# Mutating a minibinder against an Actinomyces ROK family protein

The target is a ROK family protein from Actinomyces.

Target sequence: MGCPADLAERLHREEGVVAIGVDVGADGITAVVADGRGSAVSSLERPVPKECRSDAHRLAQEIGSAIQSLCAGAADDLGGEASGAPALVVGICVPGVVDEGEGYVRRSEPLGLQDVPLASLVRQSLSSRSGGPSGFSGGLEVALYQDAGCGAWAESRWGVAGSDCLYLAVGERISSAVLLGGVPVLGEGWAGQVGRILVPDPDWSGERARLEDVASVCAMARRHSAGMLDDSAGSLDSGSSAAAEASSGRDDASGGSSAQCASGLESLLSAMASGDREARRVWDTGLDSLAELVAHSVGLLGPLDVVVNSELVRADEAVFLEPLRRRVADLVGELPAPRLVTARLGVSAPVLGAAGRALANWK

Starting binder sequence: MSLDDLTDEEKAKQMEEIREEEGIDVDIKDPMGASFENWLKLVKAIKKWLKENGFPTKDALRFIKRAARWARRNS

Co-folded model of the target and the binder:
Amino acid sequence: MGCPADLAERLHREEGVVAIGVDVGADGITAVVADGRGSAVSSLERPVPKECRSDAHRLAQEIGSAIQSLCAGAADDLGGEASGAPALVVGICVPGVVDEGEGYVRRSEPLGLQDVPLASLVRQSLSSRSGGPSGFSGGLEVALYQDAGCGAWAESRWGVAGSDCLYLAVGERISSAVLLGGVPVLGEGWAGQVGRILVPDPDWSGERARLEDVASVCAMARRHSAGMLDDSAGSLDSGSSAAAEASSGRDDASGGSSAQCASGLESLLSAMASGDREARRVWDTGLDSLAELVAHSVGLLGPLDVVVNSELVRADEAVFLEPLRRRVADLVGELPAPRLVTARLGVSAPVLGAAGRALANWK
Amino acid sequence: MSLDDLTDEEKAKQMEEIREEEGIDVDIKDPMGASFENWLKLVKAIKKWLKENGFPTKDALRFIKRAARWARRNS
């Protein structure tokens, strides 16, 4: 693994280069100017208008607009110090199947996209704006990546992982990436789609469900909410509504995906704490399914460190990570249990990794 | 009564009727993809319908899942 300061020195030594990461999700865009040390110099978050769903051209314009807003501030920070015009390096990450070599989103269900040249569309958006990329006539590079691979890369570079790891993101959905020698395994863009694999449905014997519809944080919250309302007879659901609105009143810059399920998660955890057997079943079956995924990865790849990115890990290790570790240790049998470690960069890992990968690959 | 007394097609049609009647912003092919607020609205409306028609309200999740699966396969 390279020294974390190498990218920061490239920014300084490469005078007049600005590295931007963009993390595109169904609900919003997060963009940052990277400092090369695993942090953001500046950042912004914007909601994605509904009109962008399934419309790659409108989405590219929104991404281009976000980049331009950051560039105005960044160009001023560079001042007239360089004798040449600054260059702009942009890394974009998206959920789904990405052909990183061609800059295509092959398929992204969250974005409603199929076979779109998103890197090219964003480059076109930036180039066609009045005056071109504002203040960055030294060059423009736009690269497109799969989001979990960027998260893995960032955690390896600036976080808790080494150059070989399994990155596992458990939030609204479930995604993963395998990093070997500091490089995400691509599988022609298909690697890491573990949330889409069908597993036994713990709520319907004999049926199957997507792993992410069983064991994501938001899936467990939804599964619990369907049972809880049964007991409430309609009069006791006010707490969920109030908690959800109170939570969302403070934009915490974490993106939109996990925030929408926060009240449901709090309800699930509270019910478990008071001994609700159905809440316990929902939680336990979710963890069982995740543990099986991790155990299979040990058999396939060896006991790589597993970097877990989930807001539950940050709240209380005894609630999520320790029970997951115990399940994995049991399931691997005589094989060595992998270390499960908490992601350090958290929700920022994908956007920071997108910027870092683009900068690392730039000339 | 048991949910097996309804076909999955009947479940899907009933869920779409409920969604339209209550004005709930959910894609019946992927109800797990809805906002959490709209998910709760759907669950509550489905439980009300189940109770009114003599089905156990504990079956709401299975009703929704079977309806959605049929809708995906027949669209």
């Amino acid at each position: 693994m390279g020294c974390p300061a190498d990218l920061a020195e490239r920014l300084h030594r490469e005078e007049g280069v600005v590295a931007i990461g963009v993390d595109v999700g169904a609900d919003g865009i997060t963009a940052v100017v990277a400092d090369g040390r695993g942090s953001a110099v500046s950042s912004l978050e914007r909601p994605v208008p509904k009109e962008c769903r399934s419309d790659a051209h409108r989405l590219a314009q929104e991404i281009g607009s976000a980049i331009q807003s950051l560039c105005a501030g960044a160009a001023d920070d560079l001042g007239g110090e360089a004798s040449g015009a600054p260059a702009l390096v942009v890394g974009i990450c998206v959920p789904g199947v990405v052909d990183e070599g061609e800059g295509y989103v092959r398929r992204s269900e969250p974005l409603g996209l199929q076979d779109v040249p998103l890197a090219s569309l964003v480059r076109q958006s930036l180039s066609s704006r009045s005056g071109g990329p504002s203040g960055f006539s030294g060059g423009l590079e736009v690269a497109l990546y799969q989001d979990a691979g960027c998260g893995a890369w960032a955690e390896s570079r600036w976080g808790v992982a080494g150059s070989d790891c399994l990155y596992l993101a458990v939030g609204e959905r479930i995604s993963s990436a395998v990093l070997l020698g500091g490089v995400p395994v691509l599988g022609e863009g298909w690697a890491g789609q573990v949330g889409r694999i069908l597993v036994p449905d713990p709520d319907w014997s004999g049926e199957r469900a997507r792993l992410e519809d069983v064991a994501s944080v938001c899936a467990m919250a939804r599964r619990h909410s369907a049972g809880m309302l049964d007991d409430s007879a309609g009069s006791l659901d006010s707490g969920s509504s109030a908690a959800a609105e109170a939570s969302s009143g403070r934009d915490d810059a974490s993106g939109g995906s996990s925030a929408q399920c926060a009240s449901g998660l709090e309800s699930l955890l509270s019910a478990m704490a008071s001994g609700d057997r159905e809440a316990r079943r929902v939680w336990d079956t979710g963890l069982d399914s995740l543990a099986e995924l991790v155990a299979h990865s040990v058999g396939l790849l060896g006991p790589l460190d597993v970097v877990v990115n989930s807001e539950l890990v940050r709240a209380d290790e005894a609630v999520f990570l320790e029970p997951l570790r115990r399940r994995v240790a049991d399931l691997v049998g005589e094989l060595p249990a992998p270390r499960l470690v908490t992601a350090r960069l958290g929700v920022s890992a994908p956007v920071l990794g997108a910027a870092g990968r683009a900068l690392a690959n730039w000339k | 009564m048991s949910l097996d007394d309804l076909t999955d097609e009947e479940k899907a049609k009933q869920m779409e009727e409920i969604r339209e009647e209550e004005g709930i912003d959910v894609d019946i092919k992927d109800p797990m993809g809805a906002s959490f607020e709209n998910w709760l609205k759907l669950v509550k409306a489905i439980k009300k319908w189940l109770k009114e028609n003599g089905f156990p309200t504990k079956d709401a999740l299975r009703f929704i899942k079977r309806a959605a699966r049929w809708a995906r396969r027949n669209s």

All structures and effects on binding described here are computed, and none has been tested by experiment.

## L61K

Should L61K be considered a gain-of-binding mutant?

Prediction: No, it is expected to bind far more weakly than the starting design, which remains the running best.

Binder L61, in helix 3, rests against target D203, R223 and A226. With lysine there, no reliable bound arrangement emerges. Lysine might pair with D203, but it probably sacrifices leucine's nonpolar fit and brings a positive charge close to R223.

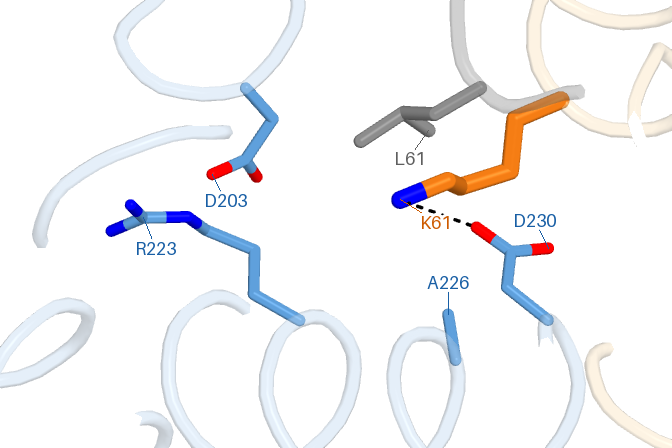
L61K near target D203, R223, A226 and D230, with the old side chain gray, the new one orange and target residues blue. Only one of the repeated predictions is pictured each time, with dashes for its possible hydrogen bonds; the discussion ignores those that don't recur across predictions.

## F36L+K47A+R69V

Is F36L+K47A+R69V predicted to bind the target more strongly?

Prediction: No, it appears to bind much more weakly, and the mutations are dropped.

In binder helix 2, F36 lies against target A221, R222 and G264, while K47 hydrogen-bonds to the backbone of target A226. In helix 3, R69 forms a salt bridge with target E207. The mutant, which cannot be placed with confidence, removes an aromatic ring and two charged groups. Any of these losses could be responsible.

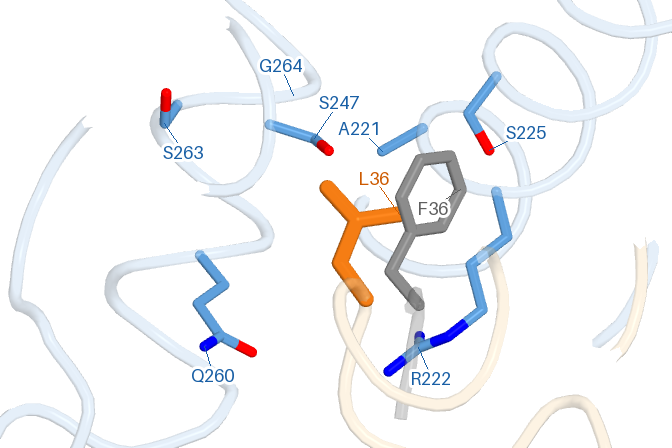
F36L with nearby target residues, including A221, R222, Q260 and G264.

## S35N+F36L+R66L

Is S35N+F36L+R66L a gain, a loss or neutral for binding?

Prediction: A large computed loss, so the starting design stays.

Binder loop residue S35 only grazes target R222 and Q260, whereas R66, in helix 3, leans on target W204. The mutant has no dependable binding position. F36L again accompanies a large loss, suggesting that leucine cannot fill the ring's place, although neither mutant isolates it.

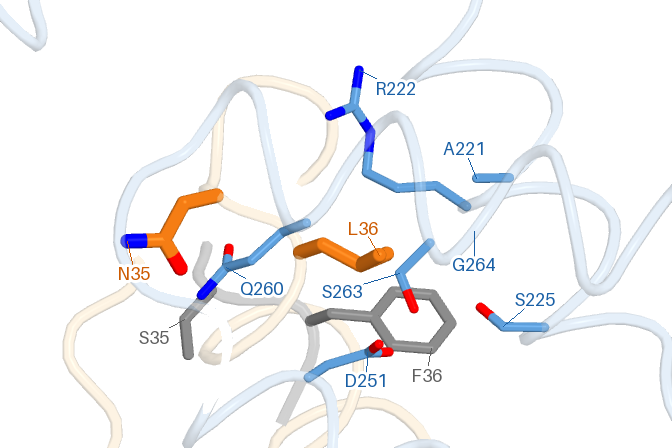
F36L and S35N with target residues including A221, R222, Q260 and G264.

## M32K+F36N+R66V

Would one anticipate M32K+F36N+R66V to bind less well than the running best?

Prediction: Yes, far weaker binding is expected, and the mutant is set aside.

Binder M32 reaches from a loop to target D213, A219 and R222. Both it and F36 become polar, while valine shortens the binder side chain that meets target W204. No convincing complex results. Lost nonpolar packing is a plausible cause, but each mutation's share is unknown.

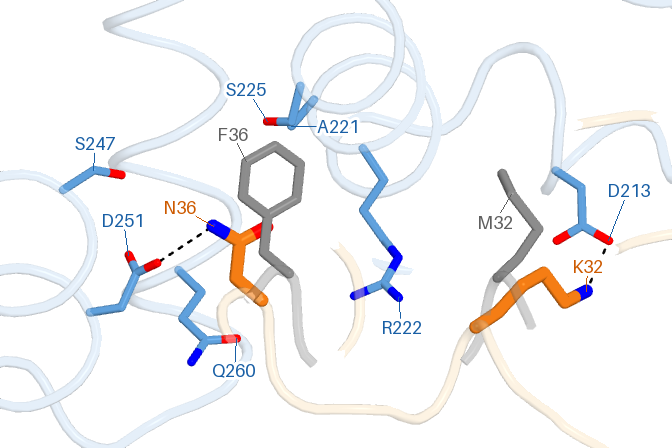
F36N and M32K with target residues including D213, A221, R222 and Q260.

## K47R+K65S+R66N

Does K47R+K65S+R66N bind more tightly than the running best does?

Prediction: No, it is modeled to bind much less tightly and is not kept.

Binder K65, in helix 3, forms salt bridges with target D201 and D203 and joins R66 against target W204. Long, positive side chains suit this acidic, aromatic loop, and serine and asparagine lack both reach and charge. K47R preserves its charge, but with the mutant's placement uncertain, it cannot be assumed harmless.

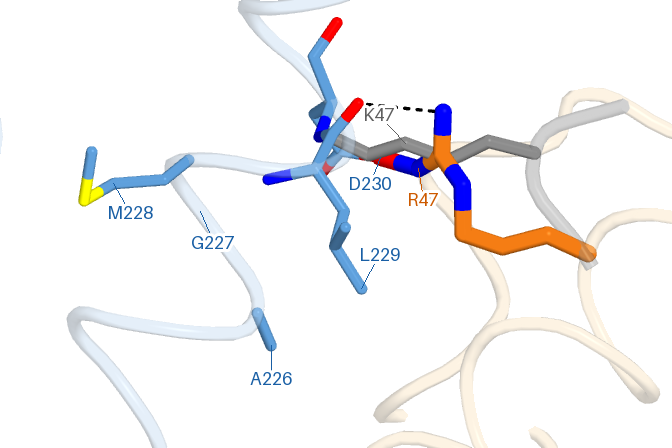
K47R beside target A226, G227, M228, L229 and D230.

## W39Y

Should W39Y count as a gain-of-binding mutation?

Prediction: No, a large loss of binding is predicted, so W39 stays.

Binder W39, in helix 2, lies against target R222 and hydrogen-bonds to that residue's backbone and to target S225. The mutant finds no well-defined position. Tyrosine is also aromatic, but its smaller ring and differently placed donor probably cannot reproduce this combination of contacts.

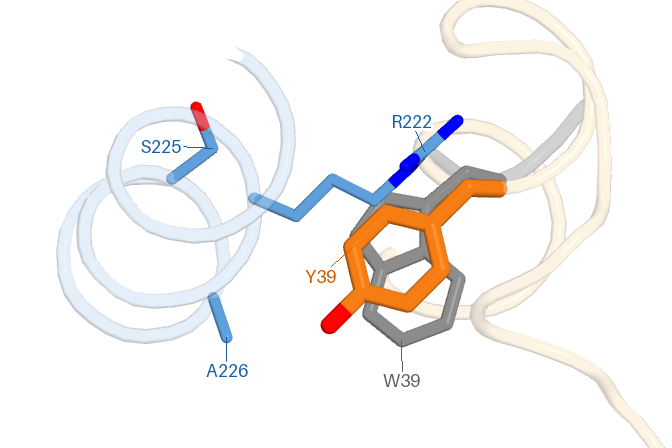
W39Y beside target R222, S225 and A226.

## M32Y+L40Q+K44T

Is M32Y+L40Q+K44T predicted to bind more strongly?

Prediction: No, it appears to bind more weakly, leaving the running best unchanged.

Binder L40 and K44, in helix 2, only brush target S225 and D237, respectively. Tyrosine brings a ring and a hydroxyl to the M32 site beside target D213, A219 and R222. The hydroxyl may fit poorly, or the helix mutations may do the harm. The modeled complex is too uncertain to tell.

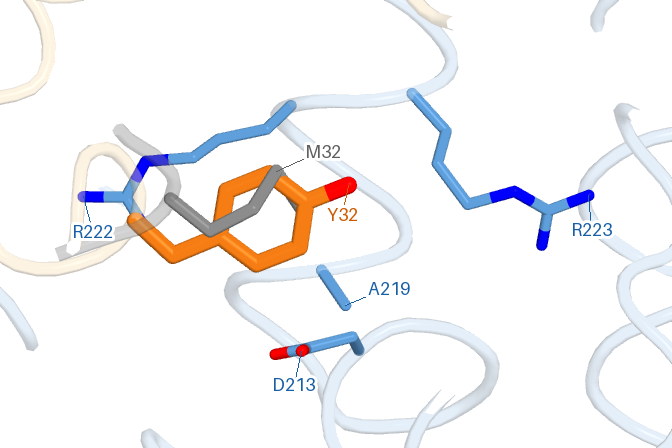
M32Y beside target D213, A219, R222 and R223.

## L61P

Which label fits the binding of L61P: gain, loss or neutral?

Prediction: Loss, by a wide computed margin, so L61 is retained.

Leucine's contacts with target D203, R223 and A226 give way to an unresolved interface. Proline lacks a backbone hydrogen-bond donor and probably distorts binder helix 3. Together with L61K, this suggests a need for a nonpolar residue that suits a helix.

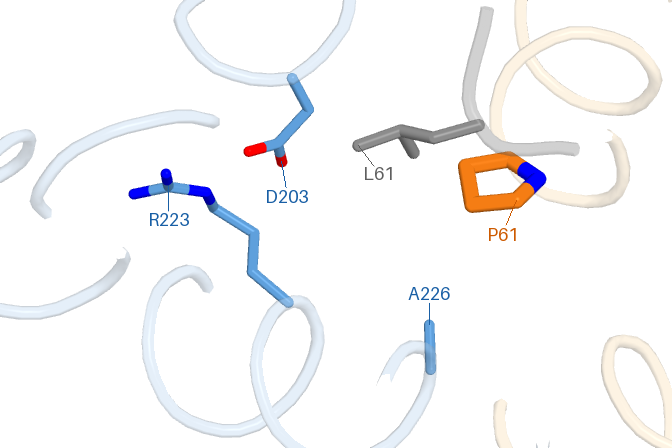
L61P beside target D203, R223 and A226.

## R62G

Would one expect R62G to bind less well than the running best?

Prediction: Yes, weaker binding is expected, and R62 stays.

Binder R62, in helix 3, rests against target W204, which glycine hardly reaches. Elsewhere, the salt bridge from binder D25 to target K50 disappears. Reduced cover for W204 and glycine's tendency to loosen helices could both contribute.

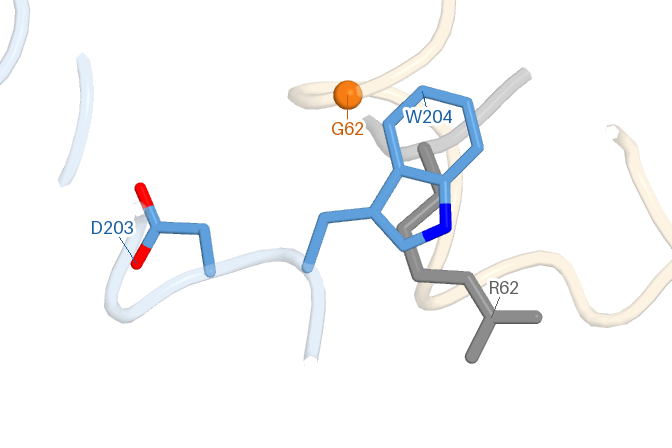
R62G beside target D203 and W204.

## K11I+I28V+M32F

Does K11I+I28V+M32F bind more tightly than the running best?

Prediction: Yes, it is modeled to bind more tightly and becomes the running best, with all three mutations carried forward.

Binder F32 keeps methionine's contacts with target D213, A219 and R222, including the backbone hydrogen bond to R222, and also reaches R223. Elsewhere, binder D30 gains a salt bridge with target R210, and binder T57 meets target D230.

Binder positions 11, in helix 1, and 28, in a loop, make no lasting target contact before or after. M32F is therefore the likeliest contributor, perhaps by offering the arginines a flat face without tyrosine's hydroxyl, but no mutant tests it alone.

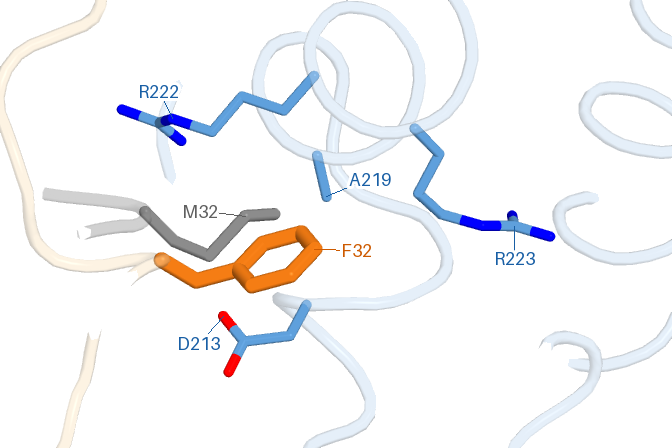
M32F beside target D213, A219, R222 and R223.

## Q14R

Should Q14R be considered a gain-of-binding mutant?

Prediction: No, computed binding is about the same, and the mutation is not adopted.

Neither glutamine nor arginine at this position in binder helix 1 touches the target consistently, so the added charge apparently has no partner.

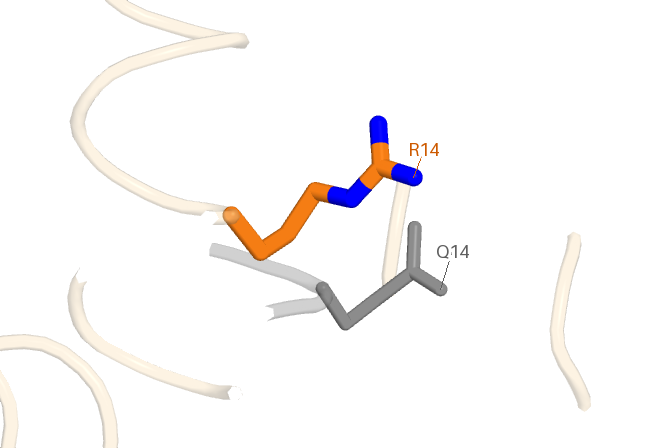
Q14R, with no target residue close enough to be drawn.

## F32N+E37Y+K65M

Is F32N+E37Y+K65M predicted to bind more strongly than the running best?

Prediction: No, it appears to bind more weakly and is discarded.

Binder N32 hydrogen-bonds to target D213 and the E212 backbone, but loses the ring's packing against R222 and R223. Binder M65 touches target D213, giving up lysine's contacts with D201, D203 and W204. Position 37, in binder helix 2, has no regular contact either way.

The binder shifts, bringing its V43 and K47 to target L229 while losing the bridge from its D30 to target R210. The new contacts seemingly cannot repay the lost packing and charge pairing.

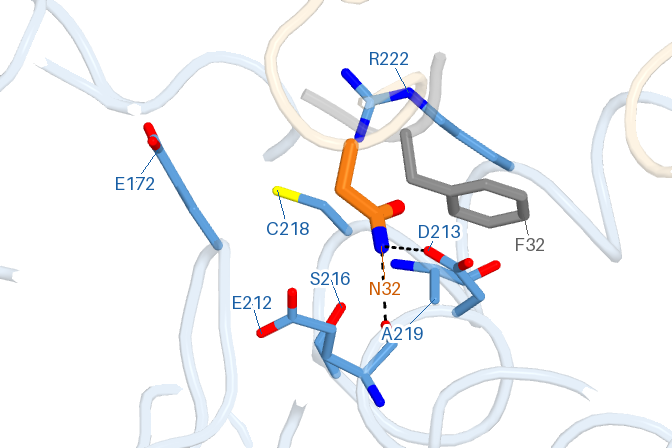
F32N, with the old binder laid onto the new pose, near target residues including E212, D213, A219 and R222.

## V26I

Is V26I best labeled a gain, a loss or neutral for binding?

Prediction: A computed gain, making this mutant the running best.

Binder position 26 lies in a loop, where neither side chain makes sustained target contact. The binder shifts on the target, and its T57 leaves target D230. These contacts do not explain the gain, though the extra carbon might help settle the binder's loop.

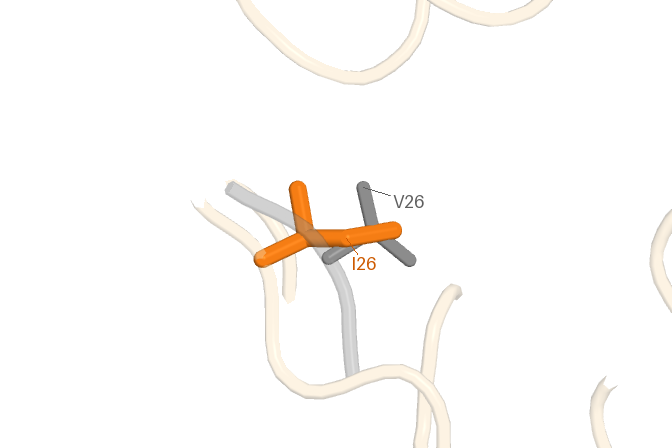
V26I, with no target residue near enough to be shown.

## F36K+W39R+K65F

Would one anticipate F36K+W39R+K65F to bind less well than the running best?

Prediction: Yes, far weaker binding is predicted, and none of the mutations is kept.

Binder F36 and W39 both lie against target R222, so making them positive probably trades aromatic packing for repulsion. K65F also removes the charge that pairs with target D201 and D203. No trustworthy complex emerges, and the three effects cannot be separated.

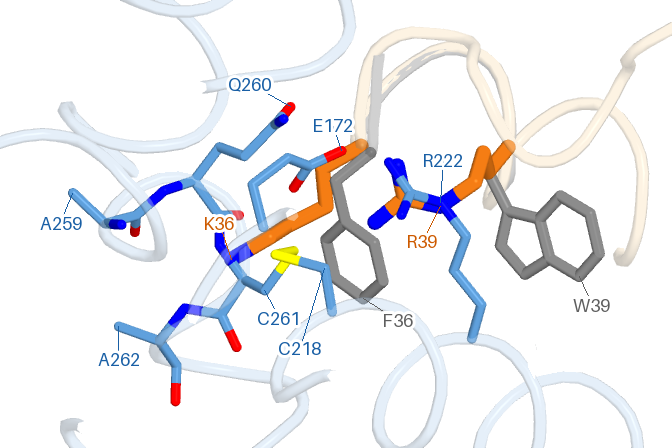
F36K and W39R, with the mutant laid onto the earlier design's pose, near target residues including R222, Q260 and C261.

## K11I+V26I+I28V+M32F

The best design overall carries these four mutations. It has a confidently modeled interface and is predicted to bind far better than the start.

Final binder sequence: MSLDDLTDEEIAKQMEEIREEEGIDIDVKDPFGASFENWLKLVKAIKKWLKENGFPTKDALRFIKRAARWARRNS

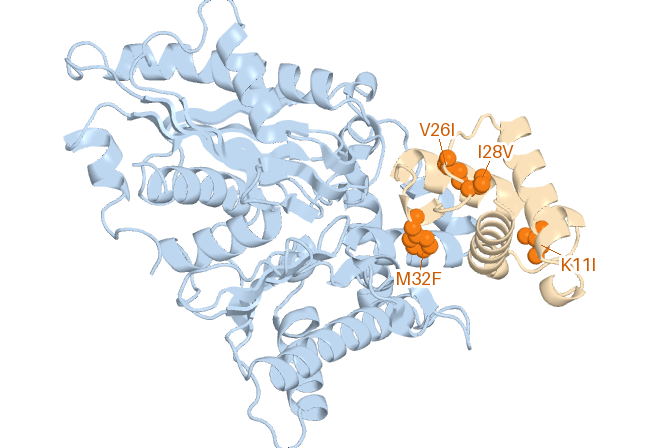
The final complex, with the target pale blue, the binder pale orange and side chains that differ from the start as orange spheres.

The predictions favor aromatic side chains around target R222: phenylalanine at binder positions 32 and 36, and tryptophan at 39, which also hydrogen-bonds to target S225. The binder backbone at 32 and 34 holds R222 as well. Nonpolar binder residues extend this patch, with V43 and L61 against target A226 and L40 against target L236. Binder K47 hydrogen-bonds to the target backbone at S225 and M228.

Along binder helix 3, the predictions favor long, positive side chains. K65 pairs with target D201 and D203, R69 pairs with target E207, and both join R66 around target W204. In the binder loop, the acidic D30 complements target R210, despite lying near target D213.

Single mutations argue against tyrosine at binder position 39, lysine or proline at 61, and glycine at 62. Combined mutations suggest, less directly, avoiding nonaromatic residues at 36, polar ones at 32, and loss of the positive charges facing the target's W204 loop.